# An antibody Fv against a BON domain-containing protein

Our starting design is an antibody Fv that sits on a helical face of a BON domain-containing protein from Alphaproteobacteria. Every structure and binding outcome here comes from computation, and none has been measured.

The target: MDNITSKVGDAISDTTITTKIKAKLAADSIASAYNISVETNQGVVTVSGKAPNQEAVDRTINIVKDTDGVREVKNNLTIQD

The starting design: VH: QVQLVQSGAEVKKPGSSVKVSCKASGGSIRRFVISWVRQAPGQGLEWMGWIIQLFDVANYAQKFQGRVIITADESSNTAYMELNSLKSEDTAVYYCAKELNDDDGGGDIDLNFALDIWGQGTMVTVSS VL: DIVLTQTPLSLPVSLGDQASISCRSSQSLLDSDGDNLLHWYLQKPGQSPKLLIYKASNRASGVPDRFSGSGSGTDFTLKISRVEAEDLGVYFCSQNTEAFRPTFGAGTKLELK

Folding the sequences together gives this model.
Amino acid sequence: MDNITSKVGDAISDTTITTKIKAKLAADSIASAYNISVETNQGVVTVSGKAPNQEAVDRTINIVKDTDGVREVKNNLTIQD
Amino acid sequence: QVQLVQSGAEVKKPGSSVKVSCKASGGSIRRFVISWVRQAPGQGLEWMGWIIQLFDVANYAQKFQGRVIITADESSNTAYMELNSLKSEDTAVYYCAKELNDDDGGGDIDLNFALDIWGQGTMVTVSS
Amino acid sequence: DIVLTQTPLSLPVSLGDQASISCRSSQSLLDSDGDNLLHWYLQKPGQSPKLLIYKASNRASGVPDRFSGSGSGTDFTLKISRVEAEDLGVYFCSQNTEAFRPTFGAGTKLELK
Repeated sequence: MDNITSKVGDAISDTTITTKIKAKLAADSIASAYNISVETNQGVVTVSGKAPNQEAVDRTINIVKDTDGVREVKNNLTIQD
Repeated sequence: QVQLVQSGAEVKKPGSSVKVSCKASGGSIRRFVISWVRQAPGQGLEWMGWIIQLFDVANYAQKFQGRVIITADESSNTAYMELNSLKSEDTAVYYCAKELNDDDGGGDIDLNFALDIWGQGTMVTVSS
Repeated sequence: DIVLTQTPLSLPVSLGDQASISCRSSQSLLDSDGDNLLHWYLQKPGQSPKLLIYKASNRASGVPDRFSGSGSGTDFTLKISRVEAEDLGVYFCSQNTEAFRPTFGAGTKLELK
């Protein structure tokens, strides 16, 4: 079954959600300091990476949660140390 | 056909600010990834920052962080770059440029920074 | 930031010559999708830069097939099979990674002997 959503205006694809999250993380002074992997499936965002500390984890997750189209966040971040 | 037309040349004193405009036609600035790139006389290209209004995100090169503000206004279809606390070293041609879009129309934005359409450039001269 | 080193800085040629310009990156430009995030531009005197090659090997629209790009990871090459007068100018490489902080090489001036 082809589930292609073609809609002007309010529709947000998983690819657009992922790219928007990556852009927001790259522009953030804390989250941009480490490598973060982002994958989106039907609005469920999985975030992976080795964060330098808990502040970086919290900041990253908050940015992801605040992104339009995100339904759920799976936090796979670990703290390096 | 997408075109970017920039505001005219400016002469500024040290310590002042400049705001360069970049008006788009043939497409909506809201969906463009717009970069600002400068070139000092006889020198290479230097990336300053970028914006995508659709995502409400702007990012700046570390060298310019705190001095540059990049914005976009959908209603006038215009992007802007403001550079504050000007020094003589800021004398350059300032370009806006848009990222290459997927040709399938309304497609995803991938932030590839392959800059396919450039404005004509704006000479900013900073002298006492 | 990722440093791009272009060689040579000046490349004197005769019309009809093959030309080859190198761009070396301080870090791999290969992304998770297998794309090399390196682009080539030509800037003719008094003009804005023009995109020639994107993602290492793809010709931009309207670019003649005498231009080709190759390379992967850290080492990239732009070749011009037969230099024409309109090819003279300064060639720049540029990069980005998923940090989305593009940088440019210093440029290679293609000029007549």

HC and LC mark the binder's heavy and light chains, each numbered sequentially rather than by an antibody scheme.

In CDR-H2, HC F55 lies against target T16, T19 and K20, while HC W50, V57 and N59 cover target A23, K24 and A27. In CDR-H3, HC D108 hydrogen-bonds to target S13 and T16, the HC I109 backbone bonds to target T19, and HC L111 rests on target T19 and A23. From CDR-L3, LC F100 meets target K22 and A26.

Each trial is compared with the parent sequence, our best design so far.

## HC F55Y and N59Y

Assuming the binder acquires these mutations, the complex is predicted to be less stable. HC Y55 keeps target K20 but loses T16 and T19, and HC Y59 only grazes target A26 and A27. LC R101 gains a hydrogen bond to target S32, while HC I109 loses its own. Perhaps the added hydroxyl fits poorly against the threonines.

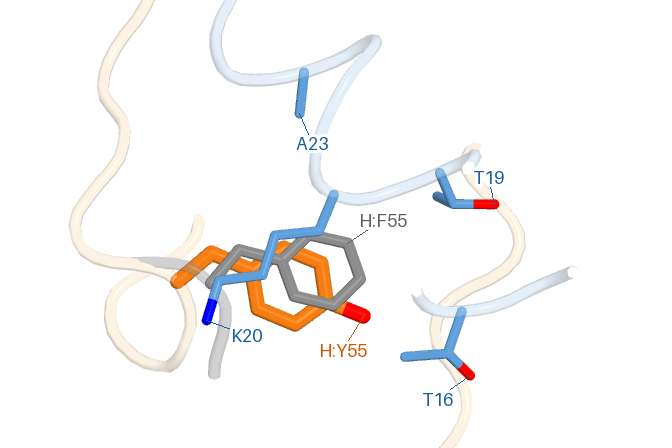
HC F55Y near target T16, T19 and K20, with the old side chain gray, the new one orange and target residues blue. Throughout, dashed lines are the polar contacts of just the one model drawn; the discussion ignores those that don't recur across predictions.

## HC L54G, F55V, N59Q and I109L

Once these are made, the modelled grip is far looser. No reliable pose emerges. Valine is probably too short to replace the HC F55 ring, but any of these mutations could contribute.

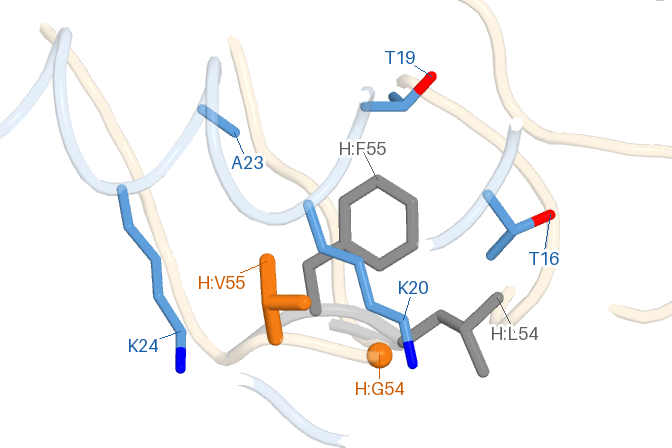
HC F55V and L54G near target T16, T19 and K20.

## HC L111K and LC A99V

Here's my read on this pair: a large predicted loss in affinity. The binder docks differently, and neither new residue holds a contact. Lysine brings a charge where leucine covered target T19 and A23, plausibly a poor match for their methyl groups.

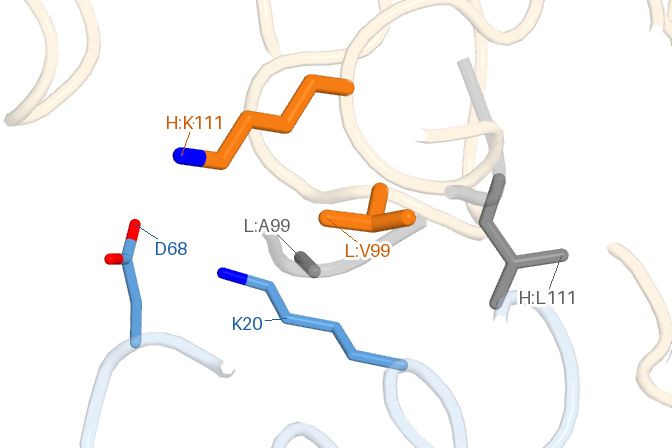
HC L111K and LC A99V by target K20 and D68, with the old binder overlaid on the new pose.

## HC I109L and L111R

The binder bearing these is expected to stick less well than the parent sequence. In a different pose, HC L109 leaves target T19 for K24 and I63, and HC R111 bonds to the target A23 backbone. New contacts need not compensate for an abandoned fit.

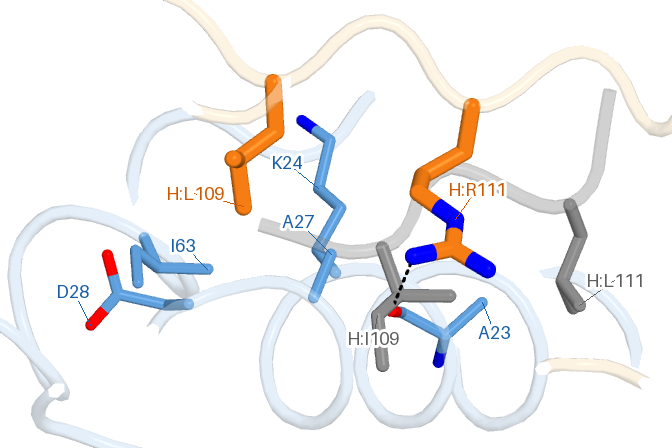
HC L111R and I109L near target A23, K24 and I63, with the old binder overlaid on the new pose.

## HC F55L, D110H and L111F, with LC F100L

What these do, basically, is sharply reduce predicted binding. The pose becomes uncertain. Three packing residues change shape together, so keeping them hydrophobic is apparently not enough.

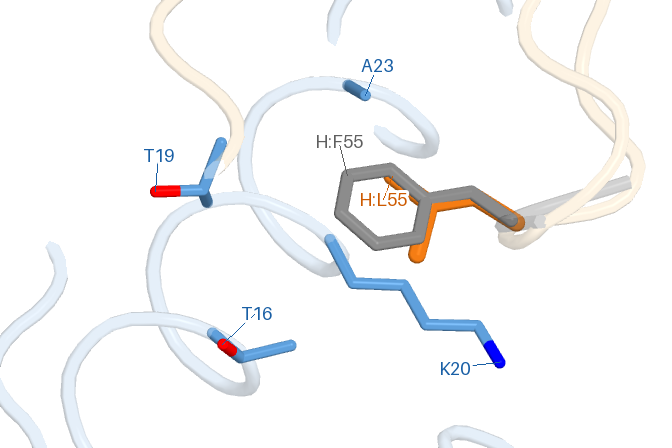
HC F55L, overlaid on the earlier pose, near target T16, T19 and K20.

## HC F55L and LC A99G

The computed outcome is a greatly destabilized complex. Again no pose is dependable. LC A99 only brushed target A26, so I suspect the missing HC F55 ring, although glycine could also loosen CDR-L3.

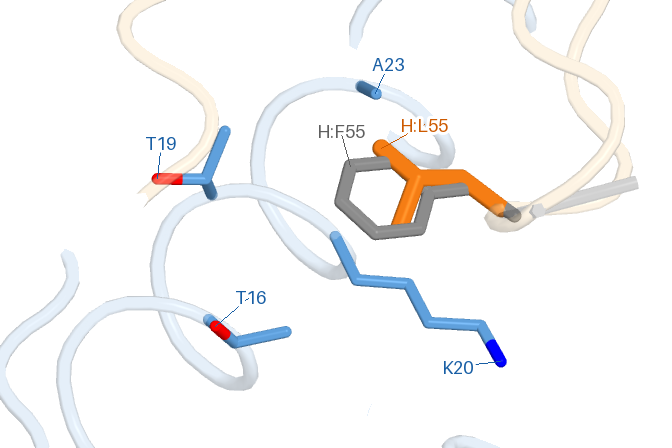
HC F55L near target T16, T19 and K20, with the variant placed on the earlier pose.

## HC A58G, D108H and D110P, with LC F100R

With these mutations, we expect a less stable complex. The binder shifts. HC H108 still touches target T15 but lacks the aspartate's hydrogen bonds, and LC R100 leaves target K22 and A26 for S32. Arginine may be unwelcome beside a lysine.

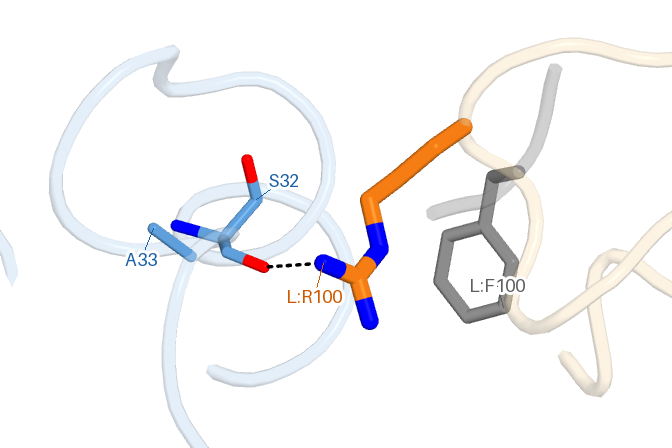
LC F100R near target S32 and A33, with the old binder overlaid on the new pose.

## HC W50I and LC R101S

Once both are in place, the predicted hold is much weaker. No convincing pose remains. Isoleucine probably cannot cover target A23 as the broad tryptophan does, though LC R101's light touch on target A26 and S32 may matter too.

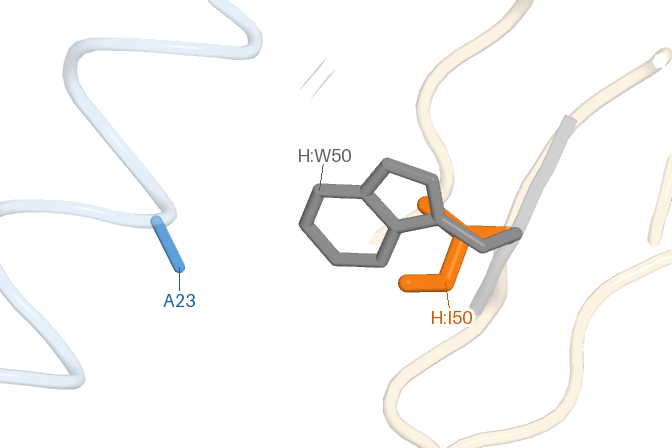
HC W50I beside target A23, overlaid on the earlier pose.

## HC N59T and L111Y

My read here is a loss in computed affinity. The pose shifts, HC T59 lets go of target A27, and HC Y111 keeps target A23 but not T19. The ring may be too bulky for leucine's place.

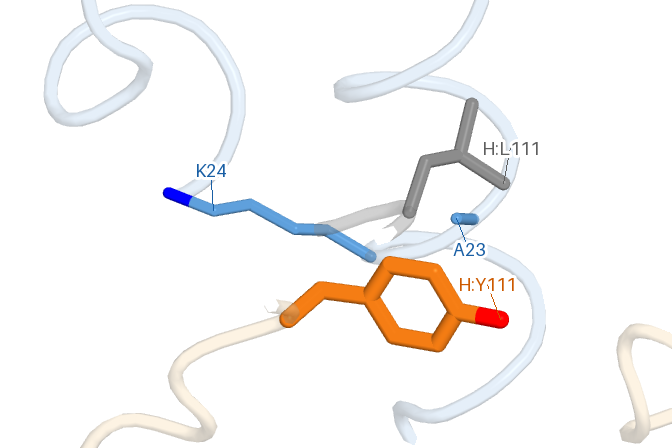
HC L111Y near target A23 and K24, with the old binder overlaid on the new pose.

## HC N101D and I109F, with LC L37G and E98G

This variant is predicted to stick far worse than the parent sequence. Its placement is unresolved. Only HC I109 had a firm contact, through its backbone to target T19, so crowding there or glycine-loosened loops might be responsible.

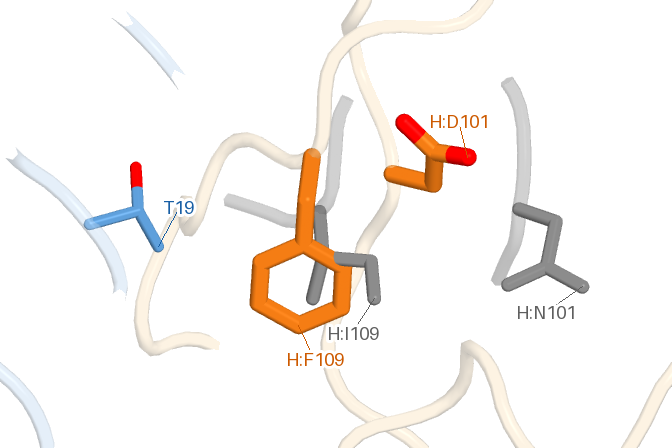
HC I109F and N101D near target T19.

## HC F55D and LC F100L

What this pair does is cut modelled binding severely. We get no trustworthy pose. Both phenylalanines go, and aspartate presumably cannot replace the nonpolar cover over target T16 and T19, even with K20 nearby.

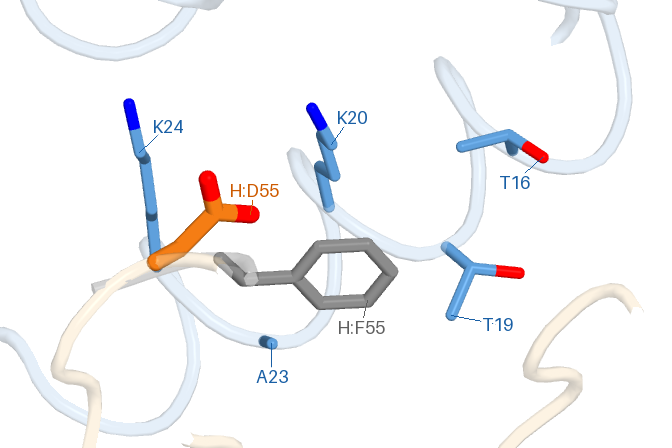
HC F55D near target T16, T19 and K20.

## HC F32Y and A58T, with LC E98L and A99N

The predicted outcome is a more stable complex. Where alanine skimmed target A26, LC N99 nestles against target S32 and hydrogen-bonds to its backbone. LC L98 grazes target N35 instead of K22, HC T58 still brushes target A27, and HC Y32 makes no lasting contact. The new bond is a likely explanation, though it is not isolated. All four mutations join the parent sequence.

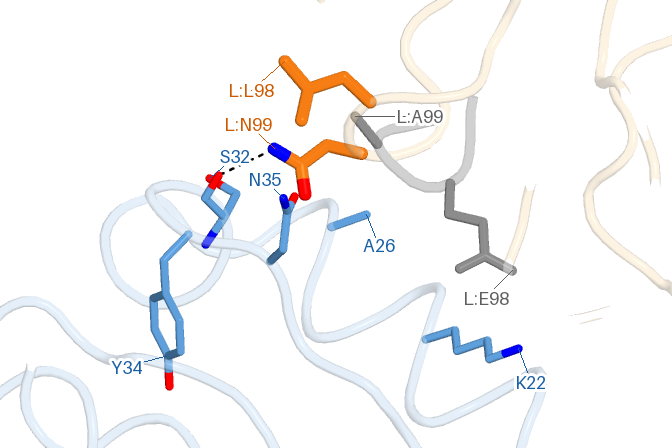
LC A99N and E98L near target K22, A26, S32 and N35.

## HC F113N and LC L37V

Assuming the binder takes on these two, the modelled complex is far more stable. Neither position steadily touches the target before or after, and the HC I109 bond to target T19 disappears, so contacts do not explain this. Perhaps the loops settle better. We carry both forward.

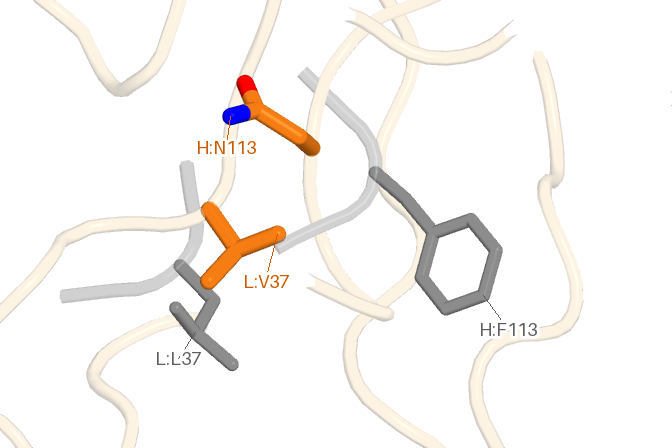
HC F113N and LC L37V, with no target residue close enough to draw.

## HC F55L and LC N99D

Once these are made, the expected grip is far looser than the updated parent sequence's. The binder docks differently: HC L55 moves to target K22 and A23, and LC D99 leaves target S32 to bond with S13 and T16. Aspartate lacks asparagine's side-chain hydrogen-bond donor, which may matter at S32.

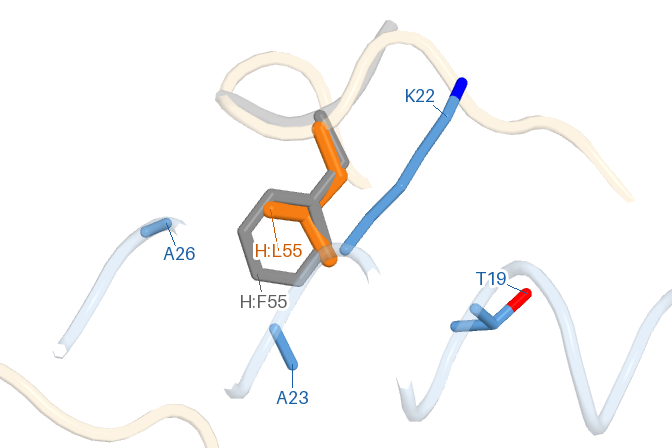
HC F55L near target K22 and A23, with the old binder overlaid on the new pose.

## HC F55N and D108Y, with LC N99Y and F100L

Here I read a steep drop in predicted affinity. No pose is credible. Each replaced residue touched the target, so we cannot single one out.

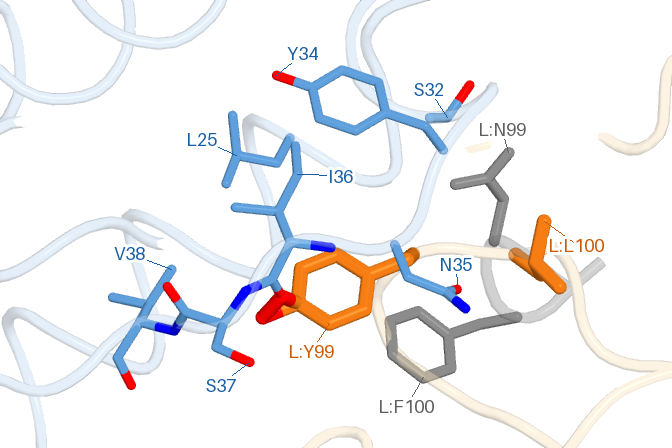
LC N99Y and F100L near target L25, S32 and N35.

## HC T58V and L111D, with LC N99L and F100W

The binder bearing these sticks far worse in the prediction. HC D111 trades packing for a salt bridge with target K22, and HC D108 and I109 recover their hydrogen bonds. But LC L99 loses target S32, and LC W100 has no steady contact. The polar gains evidently fail to cover these losses.

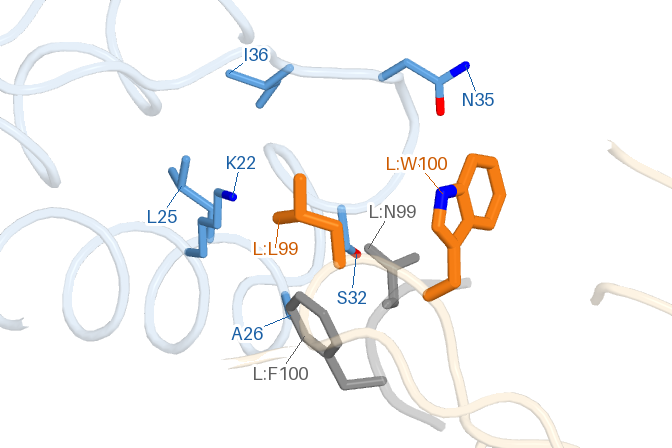
LC N99L and F100W near target K22, A26 and S32.

## LC T97V and N99A

What these do is greatly reduce computed binding. LC V97, like the threonine, stays off the target. LC A99 cannot make asparagine's bond to target S32, and LC L98 displaces F100 at target K22 and A26, suggesting the amide helps position the loop.

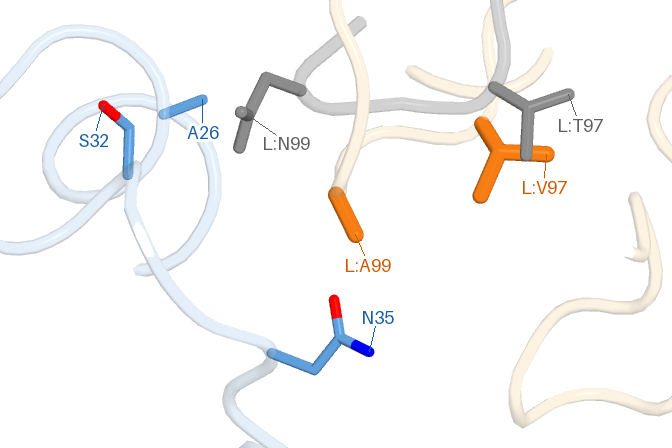
LC N99A and T97V near target A26, S32 and N35.

## HC N113Q and LC N99S

The modelled outcome is a strongly destabilized complex. LC S99 loses the bond to target S32, probably being too short, although HC D108 regains its bond to target T16. HC Q113 makes no steady contact but could contribute indirectly.

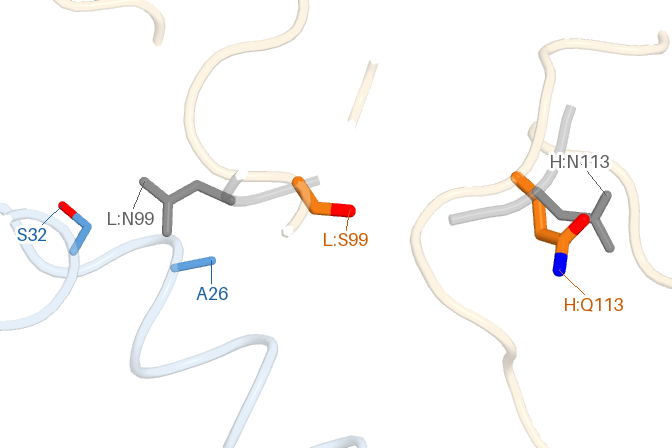
LC N99S and HC N113Q near target A26 and S32.

## What this target wants

The best design carries HC F32Y, A58T and F113N with LC L37V, E98L and A99N. Its predicted binding is far better than the start's, and its modelled interface is confident.

Its sequence: VH: QVQLVQSGAEVKKPGSSVKVSCKASGGSIRRYVISWVRQAPGQGLEWMGWIIQLFDVTNYAQKFQGRVIITADESSNTAYMELNSLKSEDTAVYYCAKELNDDDGGGDIDLNNALDIWGQGTMVTVSS VL: DIVLTQTPLSLPVSLGDQASISCRSSQSLLDSDGDNVLHWYLQKPGQSPKLLIYKASNRASGVPDRFSGSGSGTDFTLKISRVEAEDLGVYFCSQNTLNFRPTFGAGTKLELK

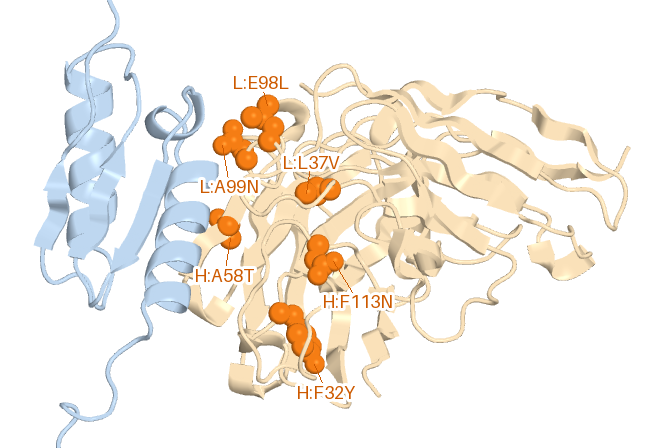
The final complex, with the target pale blue, the binder pale orange and the changed side chains as orange spheres.

The predictions favor nonpolar cover along the target helix: phenylalanine at HC 55 over target T16, T19 and K20, tryptophan at HC 50 over target A23, leucine at HC 111 over target T19, K22 and A23, and phenylalanine at LC 100 over target K22 and A26. HC V57, N59, D108 and I109 complete the footprint.

They also favor asparagine at LC 99, bonding to the target S32 backbone, and the pairing of HC N113 with LC V37 away from direct contact. Because mutations always came in groups, these preferences remain inferences.

The predictions argue against replacing the aromatic contacts, putting charge or a ring at HC 111, and trading the established packing for extra hydrogen bonds or a salt bridge.